# Side-chain changes in a nanobody against a tail fiber assembly protein

The target was a tail fiber assembly protein from Escherichia, possibly a single domain of it. Its site combined helices, strands and loops, with aromatic and aliphatic side chains lying among charged ones.

Target sequence: MMKYLYVNNLAYPYELQSLYVEKGEWPEEKGVDIDEVIFREYFYDTPPEGKYRCVGEDGLPAWADIPPPTREEQIASAETKKQQLINQANEYINSKQWPGKAAIGRL

The binder was a 117-residue nanobody, with three binding loops (CDR1, CDR2 and CDR3) on a framework.

Starting design: DVQLVESGGGVVQPGGSLRLSCVASGYTSSIYEMGWYRQAPGKEREKVAHIFNRFLTLYADSAKGRFTISRDESKNTVYLQMNSLRPEDTAAYYCRATVTFRGLDYWGQGTLVTVSS

In silico complex, binder last:
């Protein structure tokens, strides 16, 4: 049973087509129809390791290899992880040592 | 390159509500999927909610009926409305975006949500 229009690497459920049309957002491109099994594999389930969803030569979803990250991307990723750890540590310290905002507001 | 900044976390009592925001900047025209993940201390990071387009959203079972993901008209900001919060919702919440040309995931720095009396 075909439940989705797949076009430009996006899925549009036919069940909600009237809502998309009302907003002018139903795609006008040809696309291909996909069933719930294909939708689950490519949109709901976790991609296979090292893969991302792309448009295949037949217009259906396909898996492509994620290219190795560049050095700039590796550095940016490491900085984001570092900042996440700093934020978590600061929240822990503040929760142990700082009275709540409500205490300040009573002054 | 895409930068994601989360906000809206805090401390709330059980049954309370919070609204998280994630603002995307940089090369945002390449973003085609956004979502929210969370990680509690000592647990694996888990999917919470995902938005593909205006009406196509997916939720983890733990979030269904309590959380709502939405995107603003500009597509640069994604929200997570969290209602009926429980202590087990306590976690760092992360925004994720996936871009079209490399399949790379971009992650925000996180915002902490604590649900406690």
């Amino acid at each position: 049973m075909m439940k989705y229009l797949y076009v430009n690497n996006l899925a549009y459920p036919y069940e909600l087509q009237s809502l998309y049309v009302e907003k002018g957002e139903w795609p006008e491109e040809k696309g291909v129809d996909i069933d719930e099994v294909i939708f689950r594999e490519y949109f709901y389930d976790t991609p296979p390791e090292g893969k991302y969803r792309c448009v295949g030569e037949d217009g259906l979803p396909a898996w492509a290899d994620i290219p190795p990250p560049t050095r700039e991307e590796q550095i940016a990723s490491a900085e984001t992880k570092k900042q996440q750890l700093i934020n978590q540590a600061n929240e822990y310290i503040n929760s142990k040592q700082w009275p709540g905002k409500a205490a300040i507001g009573r002054l | 390159d895409v930068q994601l900044v989360e906000s809206g976390g805090g401390v709330v009592q059980p049954g309370g509500s919070l609204r998280l925001s994630c603002v995307a900047s940089g090369y945002t025209s390449s973003i085609y999927e956004m979502g929210w993940y969370r990680q509690a201390p000592g647990k694996e990071r888990e999917k919470v909610a995902h938005i593909f387009n205006r009406f196509l959203t997916l939720y983890a079972d733990s979030a269904k009926g309590r959380f709502t993901i939405s995107r603003d008209e500009s597509k640069n900001t994604v929200y997570l409305q969290m209602n009926s919060l429980r202590p087990e919702d306590t976690a760092a919440y992360y925004c994720r975006a996936t871009v079209t040309f490399r399949g790379l995931d971009y992650w925000g720095q996180g915002t902490l949500v604590t649900v406690s009396s």

Residues are numbered sequentially along each chain, not by an antibody scheme. All structures and binding changes here were predicted by computation, not observed in experiments. Each mutant was made from the best design so far and compared with it.

## Phenylalanine 52 to valine, phenylalanine 55 to isoleucine, phenylalanine 101 to arginine

These three changes together decreased predicted binding. In CDR2, Phe52 had packed against target Phe43, which the smaller valine only grazed. Ile55 kept the old ring's contacts with target Leu19, Tyr20 and Lys23, while Arg101 in CDR3 found no steady partner. Poorer packing at 52 may have contributed, but the changes were not separated.

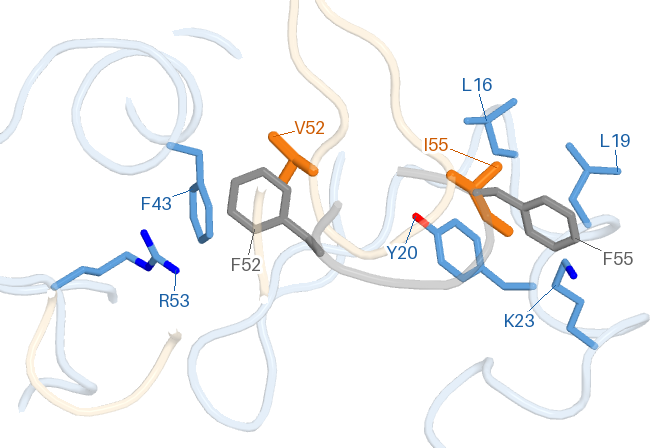
Phenylalanine 55 to isoleucine and phenylalanine 52 to valine near target Leu19, Tyr20, Lys23 and Phe43, with old side chains gray, new ones orange and target residues blue. Only one of the repeated predictions is pictured each time, with dashes for its possible hydrogen bonds; the discussion ignores those that don't recur across predictions.

## Leucine 56 to proline, phenylalanine 101 to leucine, glycine 103 to alanine

Incorporating this set was predicted to reduce affinity greatly, and the mutant could not be placed reliably. Leu56 in CDR2 had packed against target Ala11, Pro13 and Phe39 and made a backbone hydrogen bond to Tyr20. Proline restricts the backbone and lacks an amide hydrogen, so it may have disturbed this arrangement, although the two CDR3 changes could also have mattered.

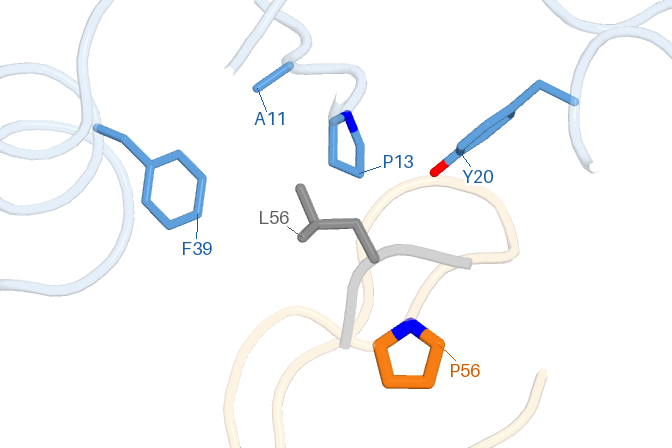
Leucine 56 to proline, laid onto the earlier pose, with target Ala11, Pro13, Tyr20 and Phe39.

## Arginine 102 to glutamate

With this change, predicted association was on par with the best design so far. Arg102 in CDR3 had formed a salt bridge with target Glu73 and a hydrogen bond to the Pro68 backbone. Glutamate lost both and only brushed target Tyr52 and Arg53. The pose shifted and binder Leu56 gained packing on target Leu16, so the arginine's bonds seemed dispensable, or at least replaceable.

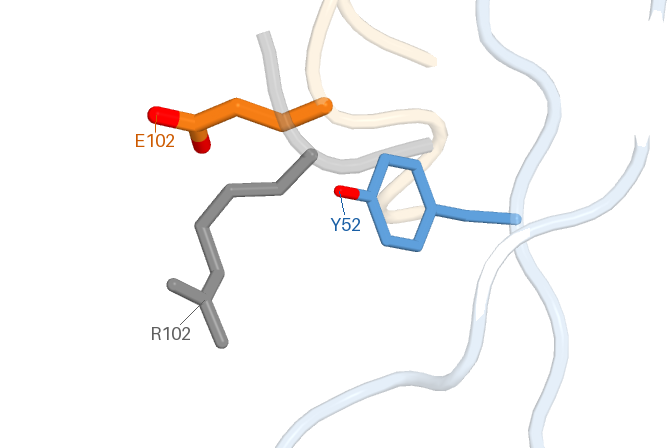
Arginine 102 to glutamate near target Tyr52, with the old binder laid onto the new pose.

## Glycine 103 to alanine

The alanine mutant was predicted to bind worse, and its placement was uncertain. Gly103 in CDR3 had made only glancing contact with target Tyr52 and Ile66, which did not explain the result. Possibly the loop needed a backbone conformation that glycine adopts more easily.

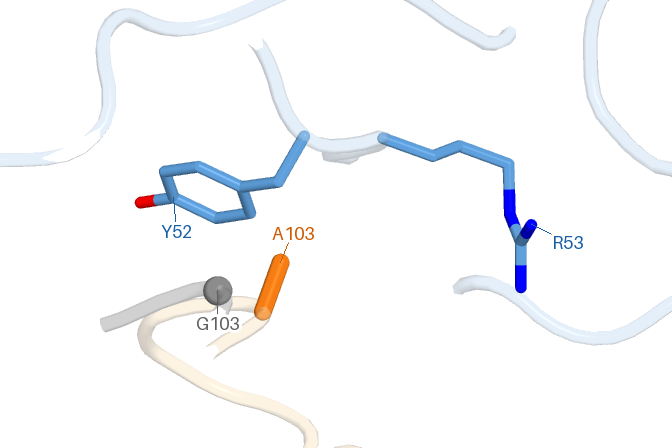
Glycine 103 to alanine, laid onto the earlier pose, with target Tyr52 and Arg53.

## Tyrosine 106 to alanine

The computed consequence for complex formation was a loss, with no dependable binding geometry. Tyr106 had scarcely reached target Glu73. Its ring may instead have supported CDR3 from within the nanobody, a role that target contacts would not reveal.

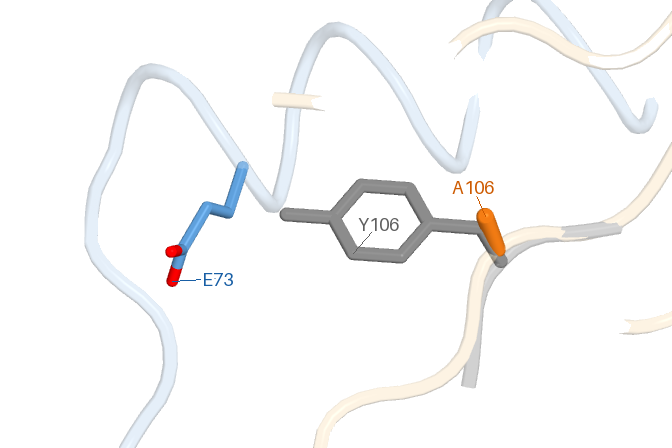
Tyrosine 106 to alanine, laid onto the earlier pose, with target Glu73.

## Tyrosine 32 to glycine, phenylalanine 55 to tyrosine, glycine 103 to valine

Predicted binding fell sharply for this mutant, whose position on the target was unresolved. Glycine removed the CDR1 ring that had packed on target Leu10, and tyrosine added a hydroxyl to the binder's ring at 55. Valine put a branched side chain at 103, where even alanine had been unfavorable. No single change could be blamed.

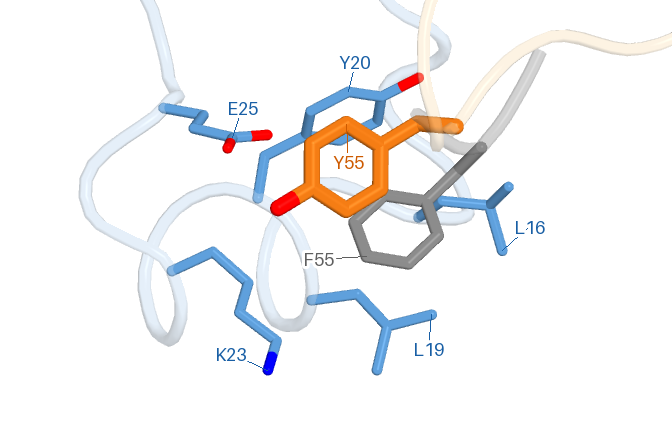
Phenylalanine 55 to tyrosine, laid onto the earlier pose, with target Leu19, Tyr20, Lys23 and Glu25.

## Asparagine 53 to phenylalanine

Introducing phenylalanine here was expected to reduce affinity, and no convincing pose emerged. Asn53 in CDR2 had hydrogen-bonded to the target's Ala11 backbone and to Tyr20, against which it also packed. A phenyl ring cannot make those side-chain bonds, and it may have been too bulky for the space.

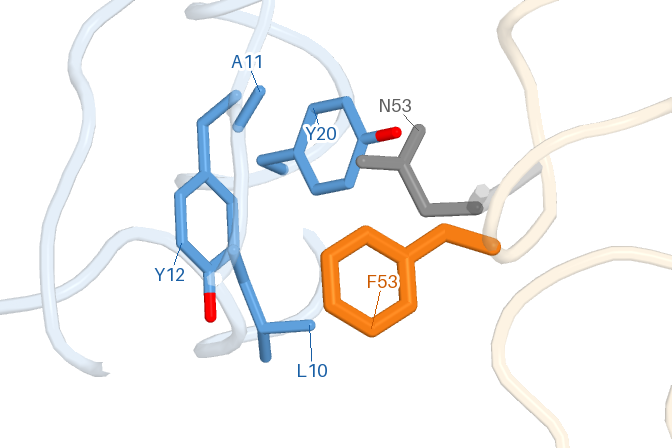
Asparagine 53 to phenylalanine among target Leu10, Ala11, Tyr12 and Tyr20.

## Phenylalanine 55 to leucine

The leucine mutant's modelled association roughly matched that of the best design so far. Leucine packed on target Leu19, Tyr20 and Lys23, as the ring had, while binder Asn53 gained packing on target Tyr12. An aliphatic side chain apparently covered this helical patch about as well as a plain aromatic one.

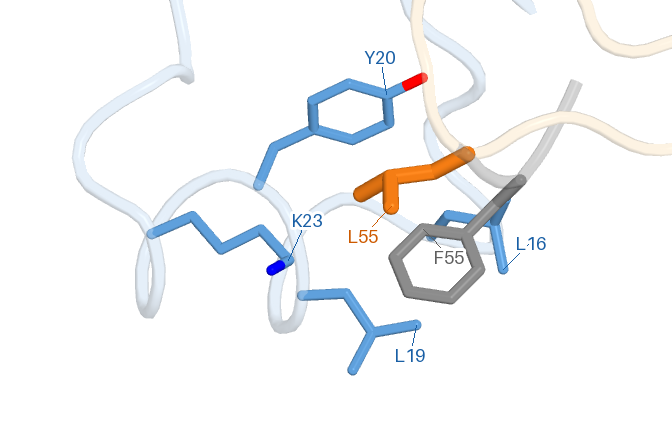
Phenylalanine 55 to leucine beside target Leu16, Leu19, Tyr20 and Lys23.

## Phenylalanine 52 to leucine, phenylalanine 55 to serine, leucine 58 to arginine

This mutant was predicted to bind far worse and had no trustworthy pose. It lost the ring against target Phe43, put a small polar group at the Leu19 patch, and introduced a charge where binder Leu58 had packed on target Phe39 and Tyr44. Together these changes probably removed too much of the hydrophobic surface of CDR2.

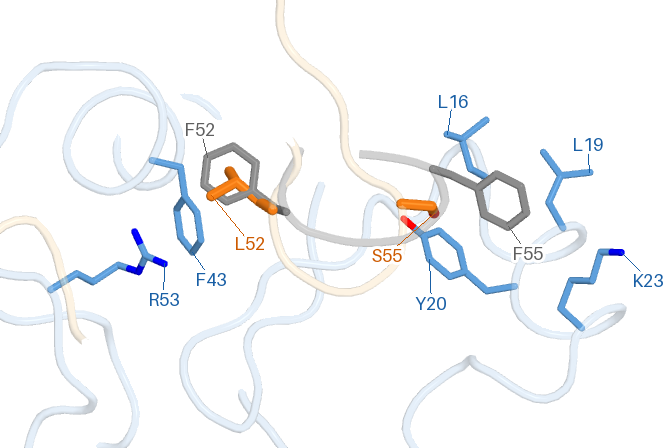
Phenylalanine 55 to serine and phenylalanine 52 to leucine, laid onto the earlier pose, with target Leu19, Tyr20 and Phe43.

## Valine 99 to serine, threonine 100 to alanine, aspartate 105 to threonine

These changes made no appreciable difference to predicted complex formation. All three CDR3 positions touched the target lightly at most, before or after. In a shifted pose, binder Arg102 lost its bonds, while binder Phe52 and Leu104 gained packing on target Phe39 and Ile66, respectively. The gains and losses may have balanced.

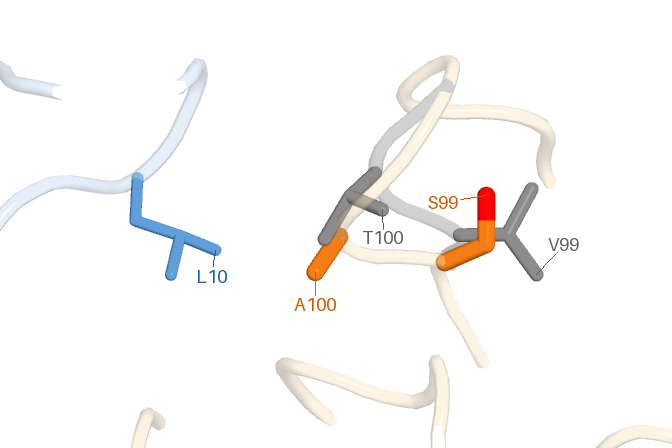
Threonine 100 to alanine and valine 99 to serine near target Leu10, with the old binder laid onto the new pose.

## Asparagine 53 to aspartate, leucine 58 to tryptophan, leucine 104 to phenylalanine

The computed change in binding was a large decrease, and the complex was poorly defined. Aspartate lacks the side-chain hydrogen-bond donor of Asn53 and brought a charge toward target Ala11 and Tyr20. Tryptophan might have crowded target Phe39 and Tyr44, and phenylalanine enlarged a residue that had rested on target Glu73. Their separate effects remained unknown.

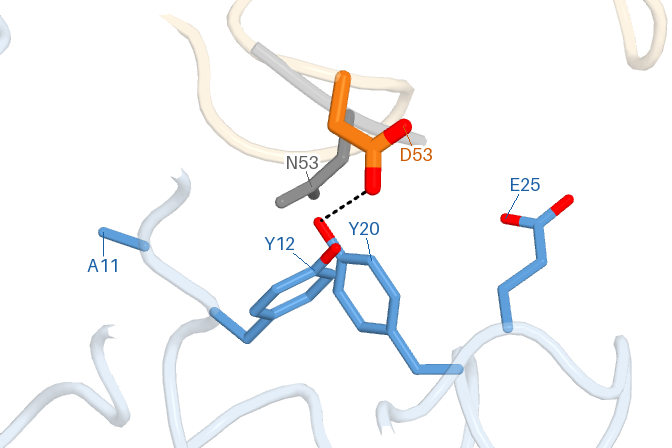
Asparagine 53 to aspartate with target Ala11, Tyr12, Tyr20 and Glu25.

## Tyrosine 32 to phenylalanine

Removing this hydroxyl was predicted to boost affinity, and the change was carried forward. Tyr32 had packed on target Leu10, whereas Phe32 had no steady contact, and binder Arg102 lost its bond to the target's Pro68 backbone. The contacts did not explain the improvement.

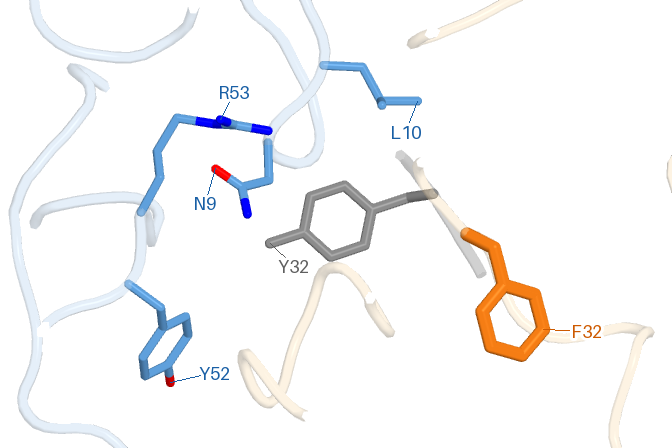
Tyrosine 32 to phenylalanine near target Asn9, Leu10, Tyr52 and Arg53.

## Phenylalanine 55 to tyrosine

Predicted association was favored over the best design so far, so Tyr55 was kept. The ring still packed on target Leu19 and Tyr20, but exchanged contact with Lys23 for packing and a hydrogen bond with Glu25. Binder Arg54 no longer pressed against the like-charged target Lys23, and binder Phe32 now packed on target Leu10. Tyrosine plausibly suited a hydrophobic patch with an acidic rim. The same change had appeared in an unfavorable triple mutant, showing how little a combination reveals about each member.

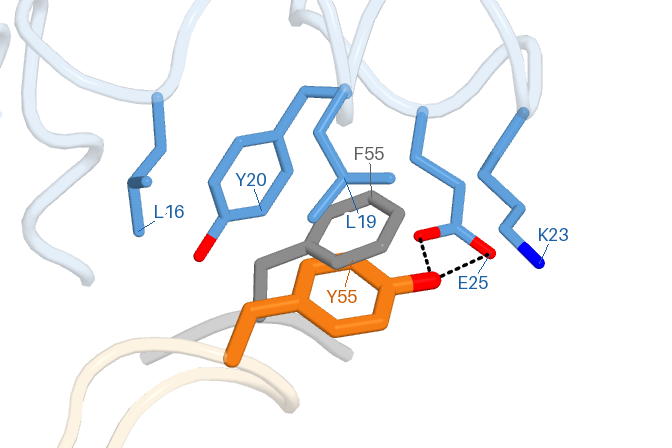
Phenylalanine 55 to tyrosine with target Leu19, Tyr20, Lys23 and Glu25.

## Glutamate 33 to leucine, phenylalanine 52 to tyrosine, asparagine 53 to leucine

This mutant was modelled as binding better, and all three changes were retained. In CDR1, position 33 traded a salt bridge with target Arg53 for packing on Tyr44. Binder Tyr52 packed on target Ala11, Phe39 and Phe43 and hydrogen-bonded to the Ala11 backbone, as Asn53 had previously done. Leu53 kept the packing on target Tyr12 and Tyr20 and the backbone bond to Tyr20. As the pose shifted, framework Lys47 gained a salt bridge with target Asp45.

Tyrosine may have freed position 53 to become hydrophobic by taking over its bond to Ala11, although this mutant could not apportion the credit.

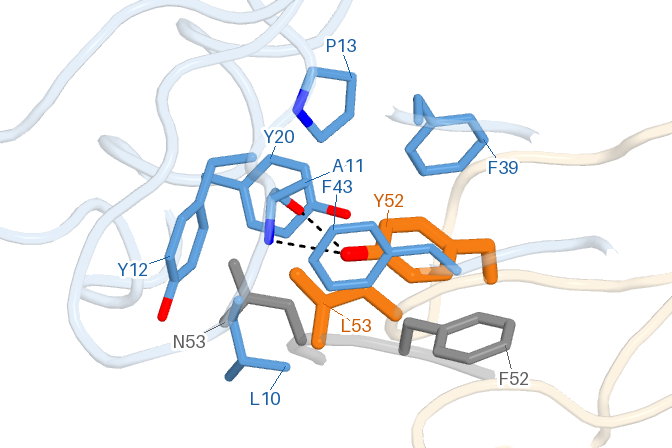
Asparagine 53 to leucine and phenylalanine 52 to tyrosine with target Ala11, Tyr12, Tyr20, Phe39 and Phe43.

## Phenylalanine 32 to valine, tyrosine 52 to arginine, tyrosine 55 to glutamate

The predicted effect on complex formation was a heavy loss, leaving the binder's placement in doubt. The rings at 32 and 52 had both packed on target Phe43, and the ring at 55 on Leu19 and Tyr20. Stripping out all three probably disrupted that packing, and Glu55 may also have repelled target Glu25.

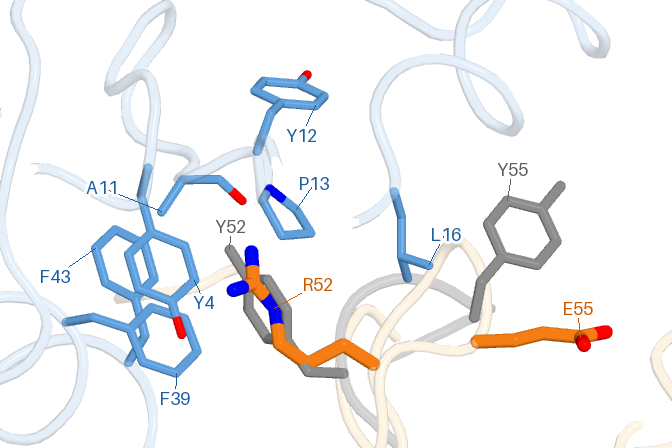
Tyrosine 52 to arginine and tyrosine 55 to glutamate, laid onto the earlier pose, with target Ala11, Leu16, Phe39 and Phe43.

## Phenylalanine 32 to tyrosine, leucine 33 to glycine, tyrosine 52 to histidine

Predicted binding stayed about the same, and the changes were not adopted. In a shifted pose, binder His52 preserved the bond to the target's Ala11 backbone and the packing on Phe39 and Phe43. Gly33 lost contact with target Tyr44, perhaps offset by Tyr32 adding packing on target Leu10 and a hydrogen bond to Arg53.

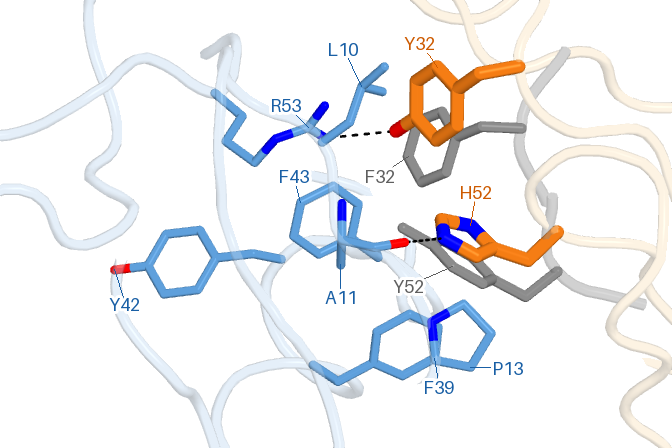
Tyrosine 52 to histidine and phenylalanine 32 to tyrosine with target Leu10, Ala11, Phe39, Phe43 and Arg53.

## Tyrosine 52 to phenylalanine

This reversion was predicted to cut affinity greatly. The ring still packed on target Phe39 and Phe43, but lost its hydrogen bond and packing with Ala11, and the pose shifted. This isolated the hydroxyl's importance in the current design. Phenylalanine had probably sufficed earlier because binder Asn53 supplied the bond to Ala11, which Leu53 did not.

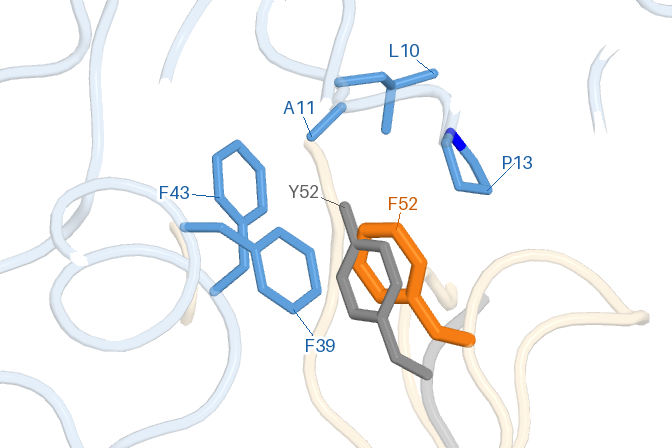
Tyrosine 52 to phenylalanine with target Ala11, Pro13, Phe39 and Phe43.

## Threonine 98 to serine, arginine 102 to tyrosine, leucine 104 to arginine

This mutant's computed association surpassed that of the best design so far, and its three CDR3 changes were carried forward. Position 102 exchanged its salt bridge with target Glu73 for packing on target Tyr52 and Pro67, whose rings suit an aromatic partner. Positions 98 and 104 had no steady contact before or after. Tyr102 was therefore the likeliest contributor, though it was not tested alone.

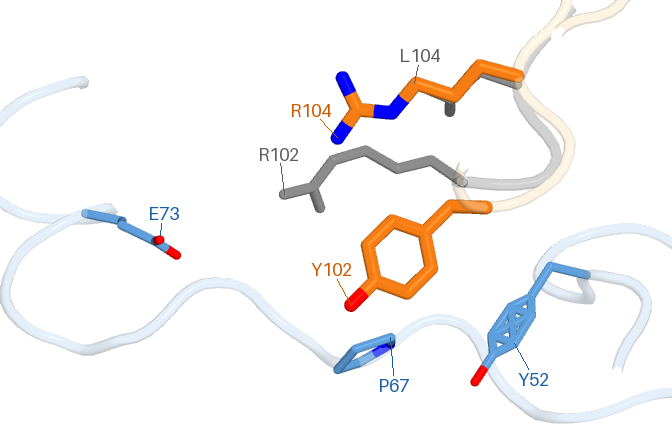
Arginine 102 to tyrosine and leucine 104 to arginine with target Tyr52, Pro67 and Glu73.

## Arginine 54 to glycine

The glycine mutant was predicted to bind much worse. Arg54 in CDR2 had packed against target Glu25 and formed a salt bridge with it, and glycine did neither. Binder Tyr55 also lost its packing on Glu25, and Leu33 its packing on target Tyr44. The arginine probably helped hold the wider interface in position, and glycine's flexibility may have added to the loss.

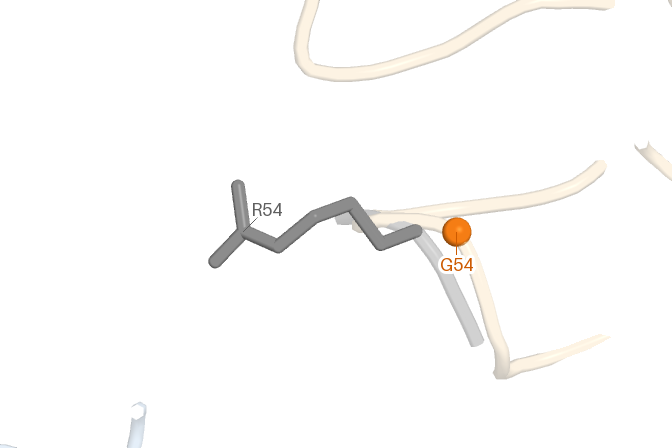
Arginine 54 to glycine, with the old binder laid onto the new pose and no target residue close enough to draw.

## The final design

The best design overall was the mutant that introduced Ser98, Tyr102 and Arg104, on top of the earlier Phe32, Leu33, Tyr52, Leu53 and Tyr55. It was predicted to bind far better than the starting design, with a confidently modelled interface.

Final sequence: DVQLVESGGGVVQPGGSLRLSCVASGYTSSIFLMGWYRQAPGKEREKVAHIYLRYLTLYADSAKGRFTISRDESKNTVYLQMNSLRPEDTAAYYCRASVTFYGRDYWGQGTLVTVSS

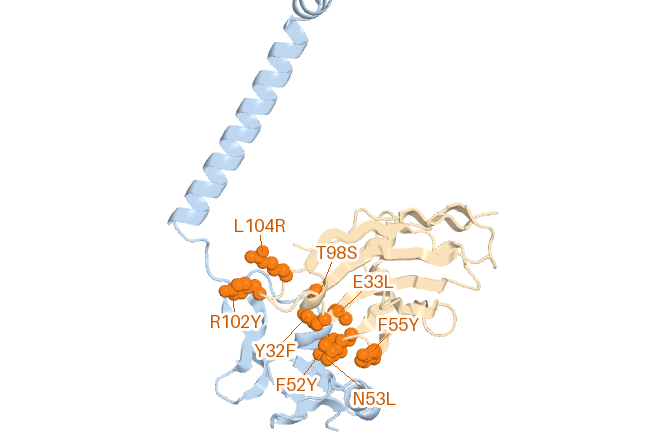
The final complex, with the target pale blue, the binder pale orange and side chains that differ from the start shown as orange spheres.

## What this target wants from a binder

The predictions favored an interface carried mainly by CDR2. At binder position 52 they favored a ring against target Phe39 and Phe43, with a hydrogen-bond donor for the Ala11 backbone. Tyrosine supplied both, as did histidine in one combination. Alongside that tyrosine, leucine suited position 53. Arg54 and Tyr55 were favored opposite target Glu25, with the tyrosine also covering Leu19 and Tyr20. Leucines at 56 and 58 completed the hydrophobic face, though neither was varied alone.

Around this core, the favored design placed Phe32 and Leu33 against target Leu10, Phe43 and Tyr44, and Tyr102 against target Tyr52 and Pro67. The original salt bridges from binder positions 33 and 102 were replaceable.

The predictions argued against leaving the target's Ala11 backbone without a partner, removing binder Arg54, or putting phenylalanine at 53. Combinations that placed small, charged or proline residues in the hydrophobic face of CDR2 also fared poorly. The models favored keeping binder Gly103 and Tyr106 as well, even though both made little contact with the target.